# Fitting a helical minibinder to an XRE family regulator

A surface that mixes exposed hydrophobic groups with charged side chains sets a binder two tasks: covering the oily parts, and leaving each charge either a partner or access to water. The site here, on a DNA-binding XRE family transcriptional regulator from *Anaeroplasma bactoclasticum*, spread that mixture over helices and loops. All structures and outcomes below were predicted by models, and none was checked by experiment.

Target sequence: MRAGTISSIFIGQRIKDLRKNNNETIKDLSKVLNVSEATIYSWEAGQRIPRLELLVNICNKYHVSLDSFVFYEN

Starting binder, 73 residues: QKKRNKLYEEKAQSTINYIEKNFGVSPEIADLLRRFAYEEDEDEFKKLLAALMSGEAQEAFYAFITRLSRALQ

This is the structural model for those sequences.
């Protein structure tokens, strides 16, 4: 198993998909994670990577495994 | 003032301790796990991840991620 190419764009797309699939706004997610809306925008735009603590919180919120962010694809 | 991460800090530390004891990792690998757990810089995060995904660290790193995620559910 390998991490593949970890990129801020891949992680951001995954976060955006999870949020939209749960019919949540950026404001909704910002309140849950206690970060600014600008921070979430920066993640979803692929400009920044959330630190591990926040990645874990996102995974637990949406009931996905953390390894789907760290270890992706074949 | 960043009290939001108390549970994370406790679980990350206990998970790293577990990995050190049960996977016999070198002090260098244990340090990589500690740095990775708290790194906020994207370039450093990517470097740490690449180091943990290579060679001797990989099995311990998978165990760390899996156990940490479970501990925080």
């Amino acid at each position: 198993m390998r991490a593949g190419t970890i990129s801020s764009i891949f992680i951001g797309q995954r976060i955006k998909d999870l949020r939209k699939n749960n019919n949540e706004t950026i404001k909704d997610l910002s309140k849950v994670l206690n970060v600014s809306e600008a921070t979430i925008y920066s993640w979803e735009a692929g400009q920044r990577i959330p630190r591990l603590e926040l990645l874990v919180n996102i995974c637990n919120k949406y009931h996905v495994s953390l390894d789907s962010f760290v270890f992706y694809e074949n | 003032q960043k009290k939001r991460n108390k549970l994370y800090e406790e679980k990350a530390q206990s998970t790293i301790n577990y990995i050190e004891k049960n996977f016999g990792v070198s002090p260098e690998i244990a340090d990589l796990l500690r740095r990775f757990a708290y790194e906020e810089d994207e370039d450093e995060f990517k470097k740490l991840l690449a180091a943990l995904m290579s060679g001797e660290a990989q099995e311990a790193f998978y165990a760390f991620i899996t156990r940490l995620s479970r501990a925080l559910q």

Initially, the binder's fourth helix lay against target L52, V56, L66, D67 and F71. Its third reached target I6 and I49, while Y8, on its first, met target L52 and E53. Each round mutated the working design, meaning the best so far. Residues belong to the binder unless labelled as the target's.

## Round 1: R4->T/Y62->W/L68->Q

R4->T/Y62->W/L68->Q scored far below the start, which remained the working design. The variant could not be placed reliably. Y62 had rested on target F71, while R4 and L68 only grazed the target. A bulkier ring at 62 or a polar group at 68 may have disturbed helix 4.

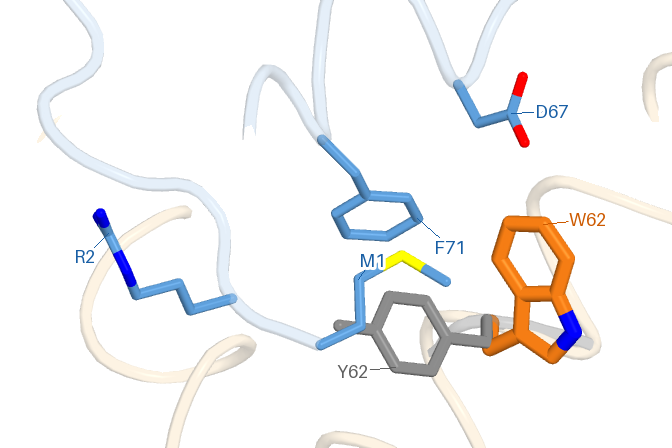
Y62->W overlaid on the earlier pose near target M1, R2, D67 and F71, with the old side chain gray, the new one orange and target residues blue. Each close-up shows one of several predicted models, with close polar atoms joined by dashes; only those that persist from model to model count as bonds in the text.

## Round 2: I19->L/M53->Q/Q58->K

I19->L/M53->Q/Q58->K scored above the start and became the working design. On helix 3, glutamine at 53 gave up methionine's contact with target F71. On helix 4, K58 reached target A3, where glutamine had held nothing steadily. Position 19 stayed out of the interface. Unmutated D43 gained a salt bridge with target R48, so some of the benefit may have been indirect.

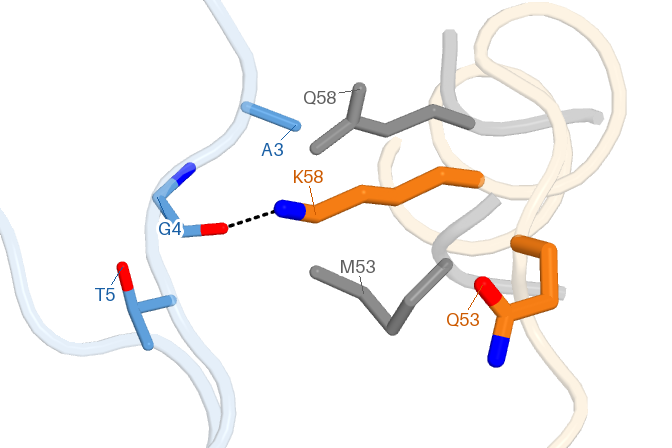
M53->Q and Q58->K near target A3, G4 and T5, with the old binder overlaid on the new pose.

## Round 3: A37->V/I65->V/Q73->G

A37->V/I65->V/Q73->G was expected to be a weaker binder and was dropped. Valine kept the helix 4 isoleucine's partners, target L66, D67 and F71, but with one carbon fewer it may have filled the space less well. Positions 37 and 73 also lost glancing contacts with target L52 and S65, respectively.

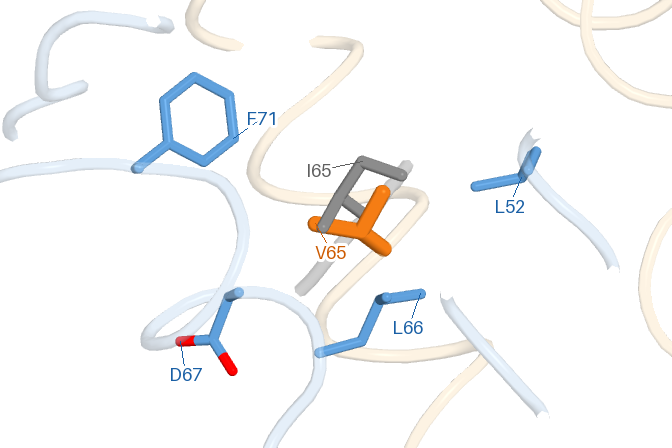
I65->V among target L52, L66, D67 and F71.

## Round 4: L49->Q/Y62->P

The pair L49->Q/Y62->P scored far below the working design, with no dependable binding arrangement. L49, on helix 3, had covered target I6, and Y62 had lain against target A3 and F71. Glutamine probably matched that oily surface poorly, while proline removed an aromatic ring and could have kinked helix 4.

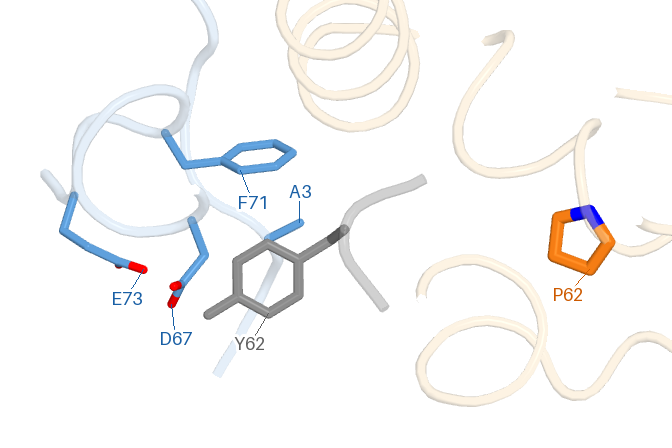
Y62->P superimposed on the earlier pose, beside target A3, D67, F71 and E73.

## Round 5: F36->Y/D43->N/F61->H

A much weaker binder was expected from F36->Y/D43->N/F61->H, and its placement was uncertain. Asparagine removed the charge that had paired D43 with target R48. Histidine put a more polar ring where F61, on helix 4, had met target I6 and F71. Either could have mattered, as could the added hydroxyl at 36, a helix 2 position skimming target L52.

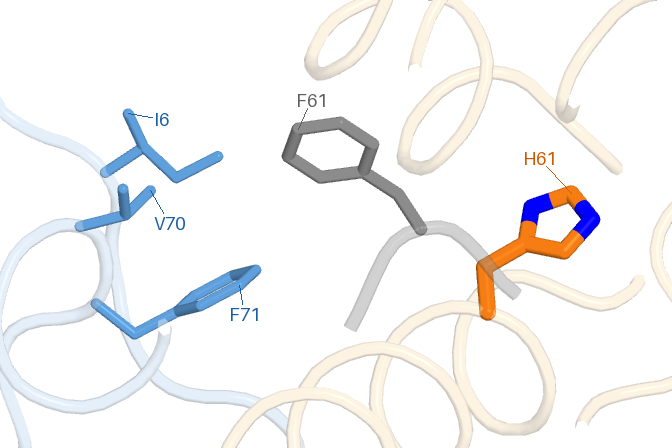
F61->H overlaid on the earlier pose, with target I6, V70 and F71.

## Round 6: R4->N/L68->Q/L72->V

With R4->N/L68->Q/L72->V, the variant scored far below the working design and found no convincing position. L68 and L72, a helical turn apart, had contacted target L66 and V56, whereas R4 only brushed target E53 and N57. Making one leucine polar and shortening the other plausibly eroded a continuous hydrophobic strip.

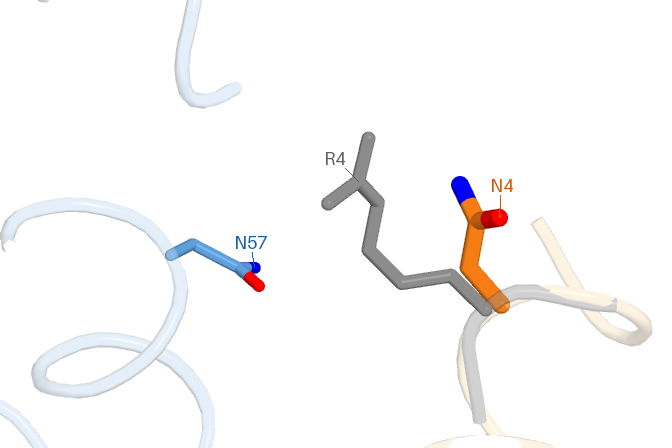
R4->N near target N57, superimposed on the earlier pose.

## Round 7: F61->M/Y62->M/T66->N

F61->M/Y62->M/T66->N was expected to be a much weaker binder, and no trustworthy complex emerged. Both rings had touched target F71, while T66 merely grazed target D67. Methionine is hydrophobic but flexible, so the result suggested that this patch needed flat, rigid shapes as well, although the mutations were not separated.

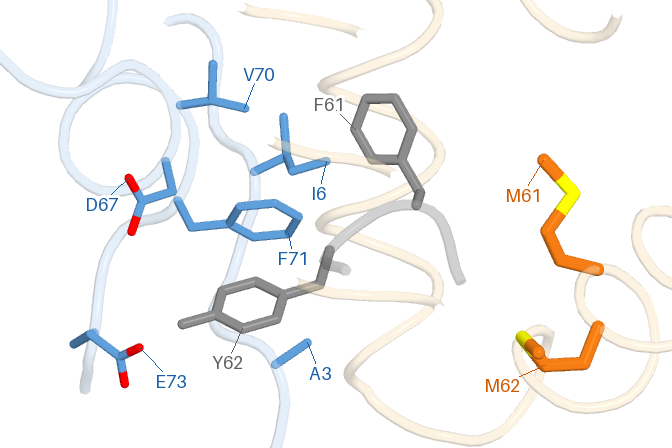
F61->M and Y62->M overlaid on the earlier pose, near target A3, I6, D67 and F71.

## Round 8: I65->H/L68->I/Q73->H

The combination I65->H/L68->I/Q73->H scored far below the working design, leaving the binding mode unresolved. I65 had nestled among target L66, D67 and F71, where a polar ring was probably a poor fit. Isoleucine branches closer to the backbone than leucine and may also have changed how position 68 met target L66. Q73 had been peripheral.

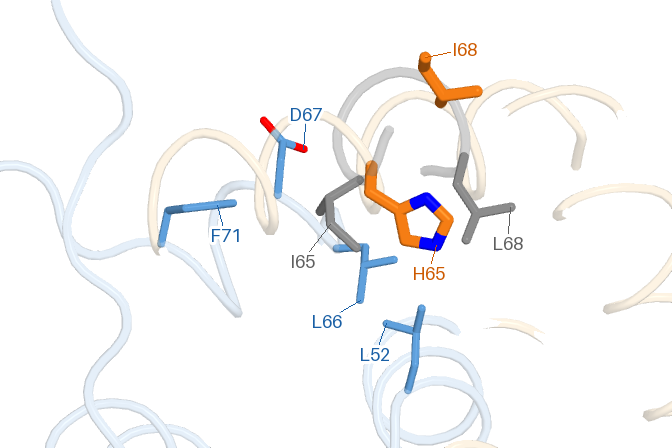
I65->H and L68->I superimposed on the earlier pose, beside target L52, L66, D67 and F71.

## Round 9: F45->S/S69->H

F45->S/S69->H scored far above the working design and replaced it. H69, on helix 4, kept serine's hydrogen bond to the backbone of target L66, added one to target N60 and touched target S65. On helix 3, F45 had spanned target I49 through L52, but serine met only target I49.

Meanwhile, F36 and E42 gained contact with target I49, and E42 with target R48, although Y8 and L68 lost some packing. Removing the large ring may have let its neighbours settle closer, but neither mutation could be credited alone.

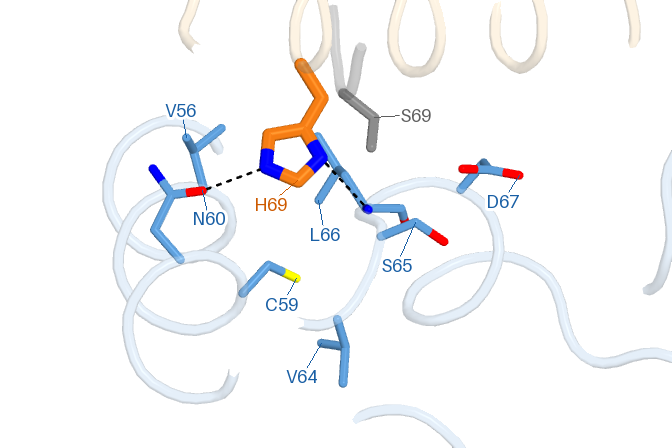
S69->H amid target residues including N60, S65, L66 and D67.

## Round 10: R4->V/Y8->F/H69->S

R4->V/Y8->F/H69->S scored below the new working design and was set aside. Valine lost arginine's salt bridge with target E53, while also removing a positive charge close to target R51. Serine at 69 traded the hydrogen bond with target N60 for one to the backbone of target D67. F8 kept tyrosine's partners and added target V56. Elsewhere, Y62 lost a hydrogen bond to target D67, so several polar losses may have contributed.

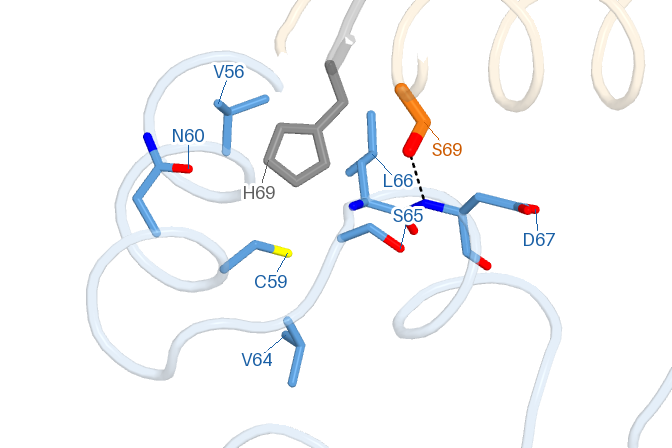
H69->S near target residues including N60, L66 and D67.

## Round 11: R4->V/L32->S/L72->V

A weaker binder was expected from R4->V/L32->S/L72->V, so it was not kept. The salt bridge to target E53 disappeared again, and V72 only skimmed target V56, which leucine had covered. Position 32, on helix 2, had no stable target contact either way, but serine might have loosened the binder's own packing.

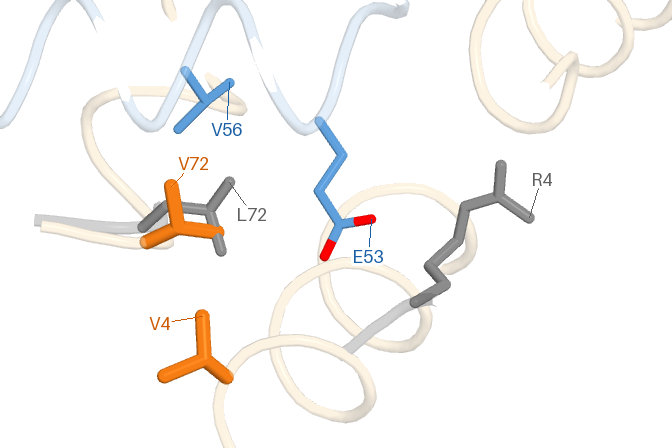
L72->V and R4->V with target E53 and V56.

## Round 12: E39->R/E40->I/L72->Y

E39->R/E40->I/L72->Y scored far below the working design and could not be positioned with confidence. Both loop glutamates had been at the fringe of target R51, so removing their negative charges and adding a positive one may have created repulsion. Tyrosine could also have been too bulky for leucine's place against target V56.

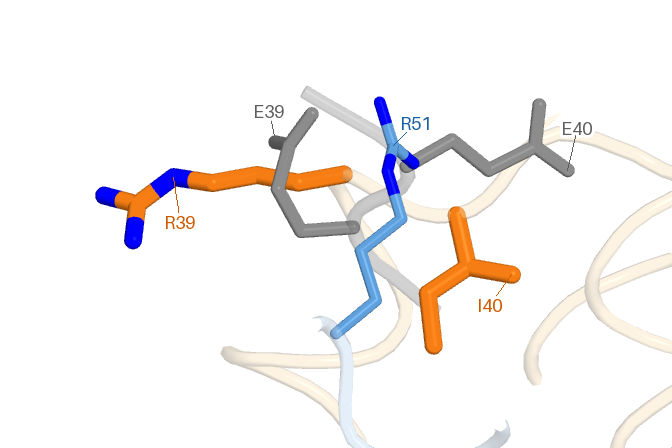
E39->R and E40->I beside target R51.

## Round 13: Y8->R/K46->S/F61->N

The variant Y8->R/K46->S/F61->N was expected to be a much weaker binder and had no reliable placement. Y8 had rested on target L52 and E53, and F61 on target I6, V70 and F71. Replacing both rings with charged or polar groups probably sacrificed hydrophobic cover. Serine also lacked the reach with which K46, on helix 3, had hydrogen-bonded to the backbone of target G46 and Q47.

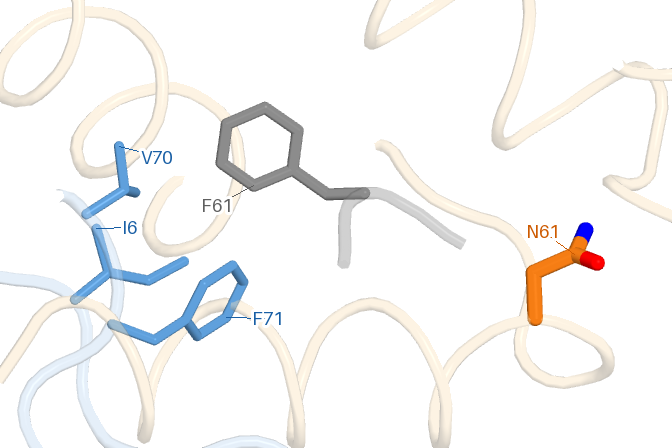
F61->N overlaid on the earlier pose, near target I6, V70 and F71.

## Round 14: R4->T/K11->L/K46->A

R4->T/K11->L/K46->A scored far below the working design, which stayed in place. Threonine gave up the salt bridge with target E53, and alanine lost lysine's backbone hydrogen bonds and its packing against target S8 and Q47. Position 11, on helix 1, remained outside the interface. F36 and E42 also left target I49, suggesting a disturbance beyond the mutated sites.

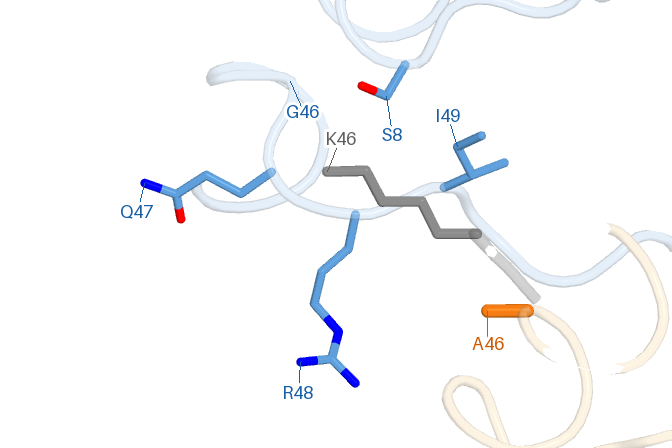
K46->A beside target S8 and G46 through I49.

## Round 15: K46->A/T66->K/H69->S

K46->A/T66->K/H69->S was expected to be a stronger binder and became the working design. The binder shifted on the target, and K66 formed a salt bridge with target D67, which threonine had only grazed. S69 lost histidine's bond to target N60 but hydrogen-bonded to the side chain of target D67 and the backbone of target L66 and D67. A46 made no lasting contact, while E42 gained a salt bridge with target R48.

K46->A and H69->S had each appeared in losing variants, yet neither old side chain proved indispensable. The new charge pairs and shifted position may have compensated for their loss.

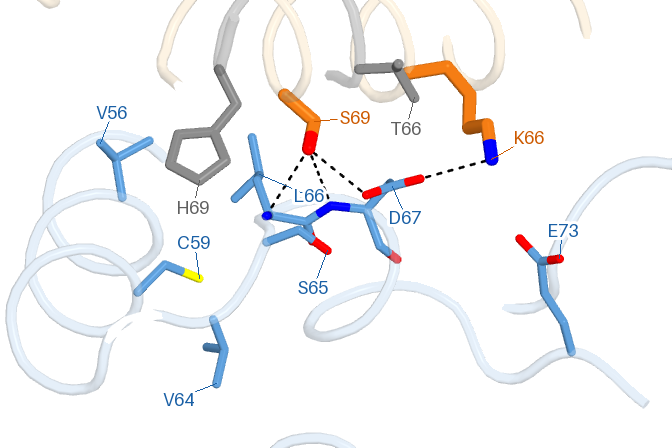
H69->S and T66->K near target residues including S65, L66, D67 and E73.

## Round 16: E42->A/K66->R/Q73->E

E42->A/K66->R/Q73->E scored far below the working design and was discarded. Alanine erased the helix 3 glutamate's hydrogen bond to target W43, salt bridge with target R48 and contact with target I49. Arginine preserved the charge at 66 but switched from target D67 to target E73 and F71, while F61 lost target F71. Either change could explain the decline. Position 73 stayed marginal.

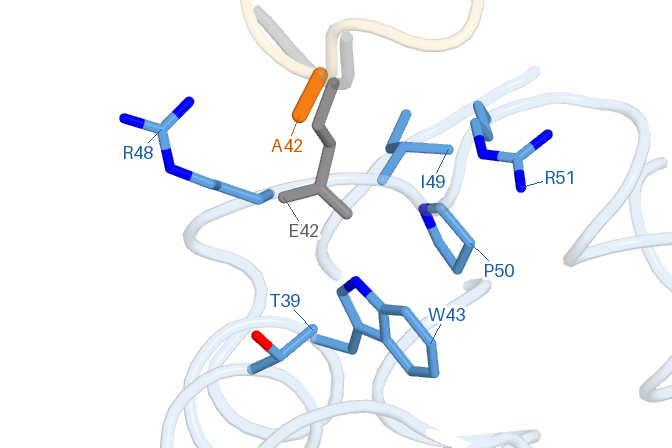
E42->A among target residues including W43, R48 and I49.

## Round 17: R4->S/Q53->M

R4->S/Q53->M was expected to be a weaker binder and was not adopted. The restored methionine packed against target I6, which glutamine had only brushed, and Y62 gained a hydrogen bond to the backbone of target G4. However, K66 lost its pairing with target D67, perhaps outweighing those gains. Neither residue at position 4 held a steady contact, so the contacts did not explain any effect there.

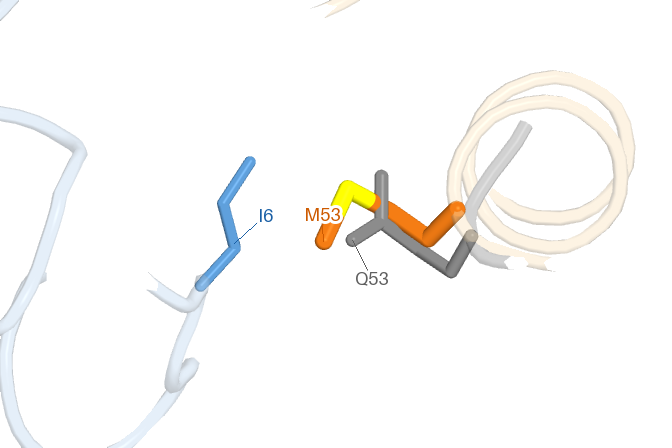
Q53->M next to target I6.

## The final design

The best design came from round 15 and scored far above the start. It carried I19->L/F45->S/K46->A/M53->Q/Q58->K/T66->K, with position 69 back at serine, and its interface was predicted with confidence.

Final sequence: QKKRNKLYEEKAQSTINYLEKNFGVSPEIADLLRRFAYEEDEDESAKLLAALQSGEAKEAFYAFIKRLSRALQ

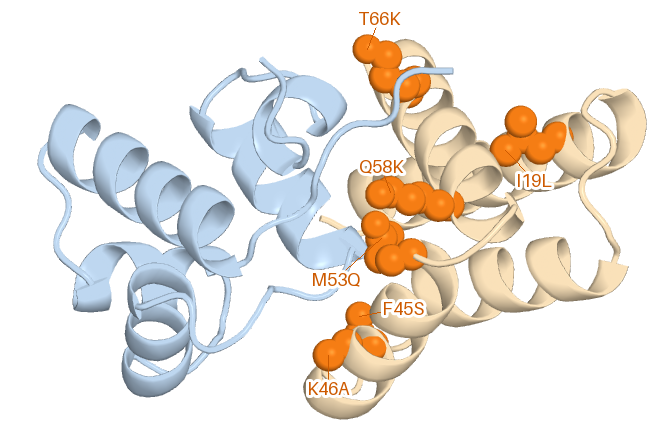
The whole final complex, with the target pale blue, the binder pale orange and side chains that differ from the start as orange spheres.

## What this target wanted from a binder

The predictions favored a hydrophobic face on helix 4: aromatic F61 and Y62 around target F71, isoleucine at 65 between target L66 and F71, and leucines at 68 and 72 against target L66 and V56. Y8, F36 and F64 covered target L52, and L49 covered target I6.

Around that face, they favored matched polar partners: acidic E42 and D43 for target R48, lysine at 66 for target D67, and serine or histidine at 69 to hydrogen-bond with the backbone of target L66. Small residues were accommodated at 45 and 46.

They disfavored variants that made the helix 4 face polar, shortened its aliphatic side chains, introduced proline or removed acids near target R48 and R51. Every variant replacing R4 also scored below its working design, although R4 ended without a steady contact. Because mutations always came in groups, these preferences remained inferences about what worked together.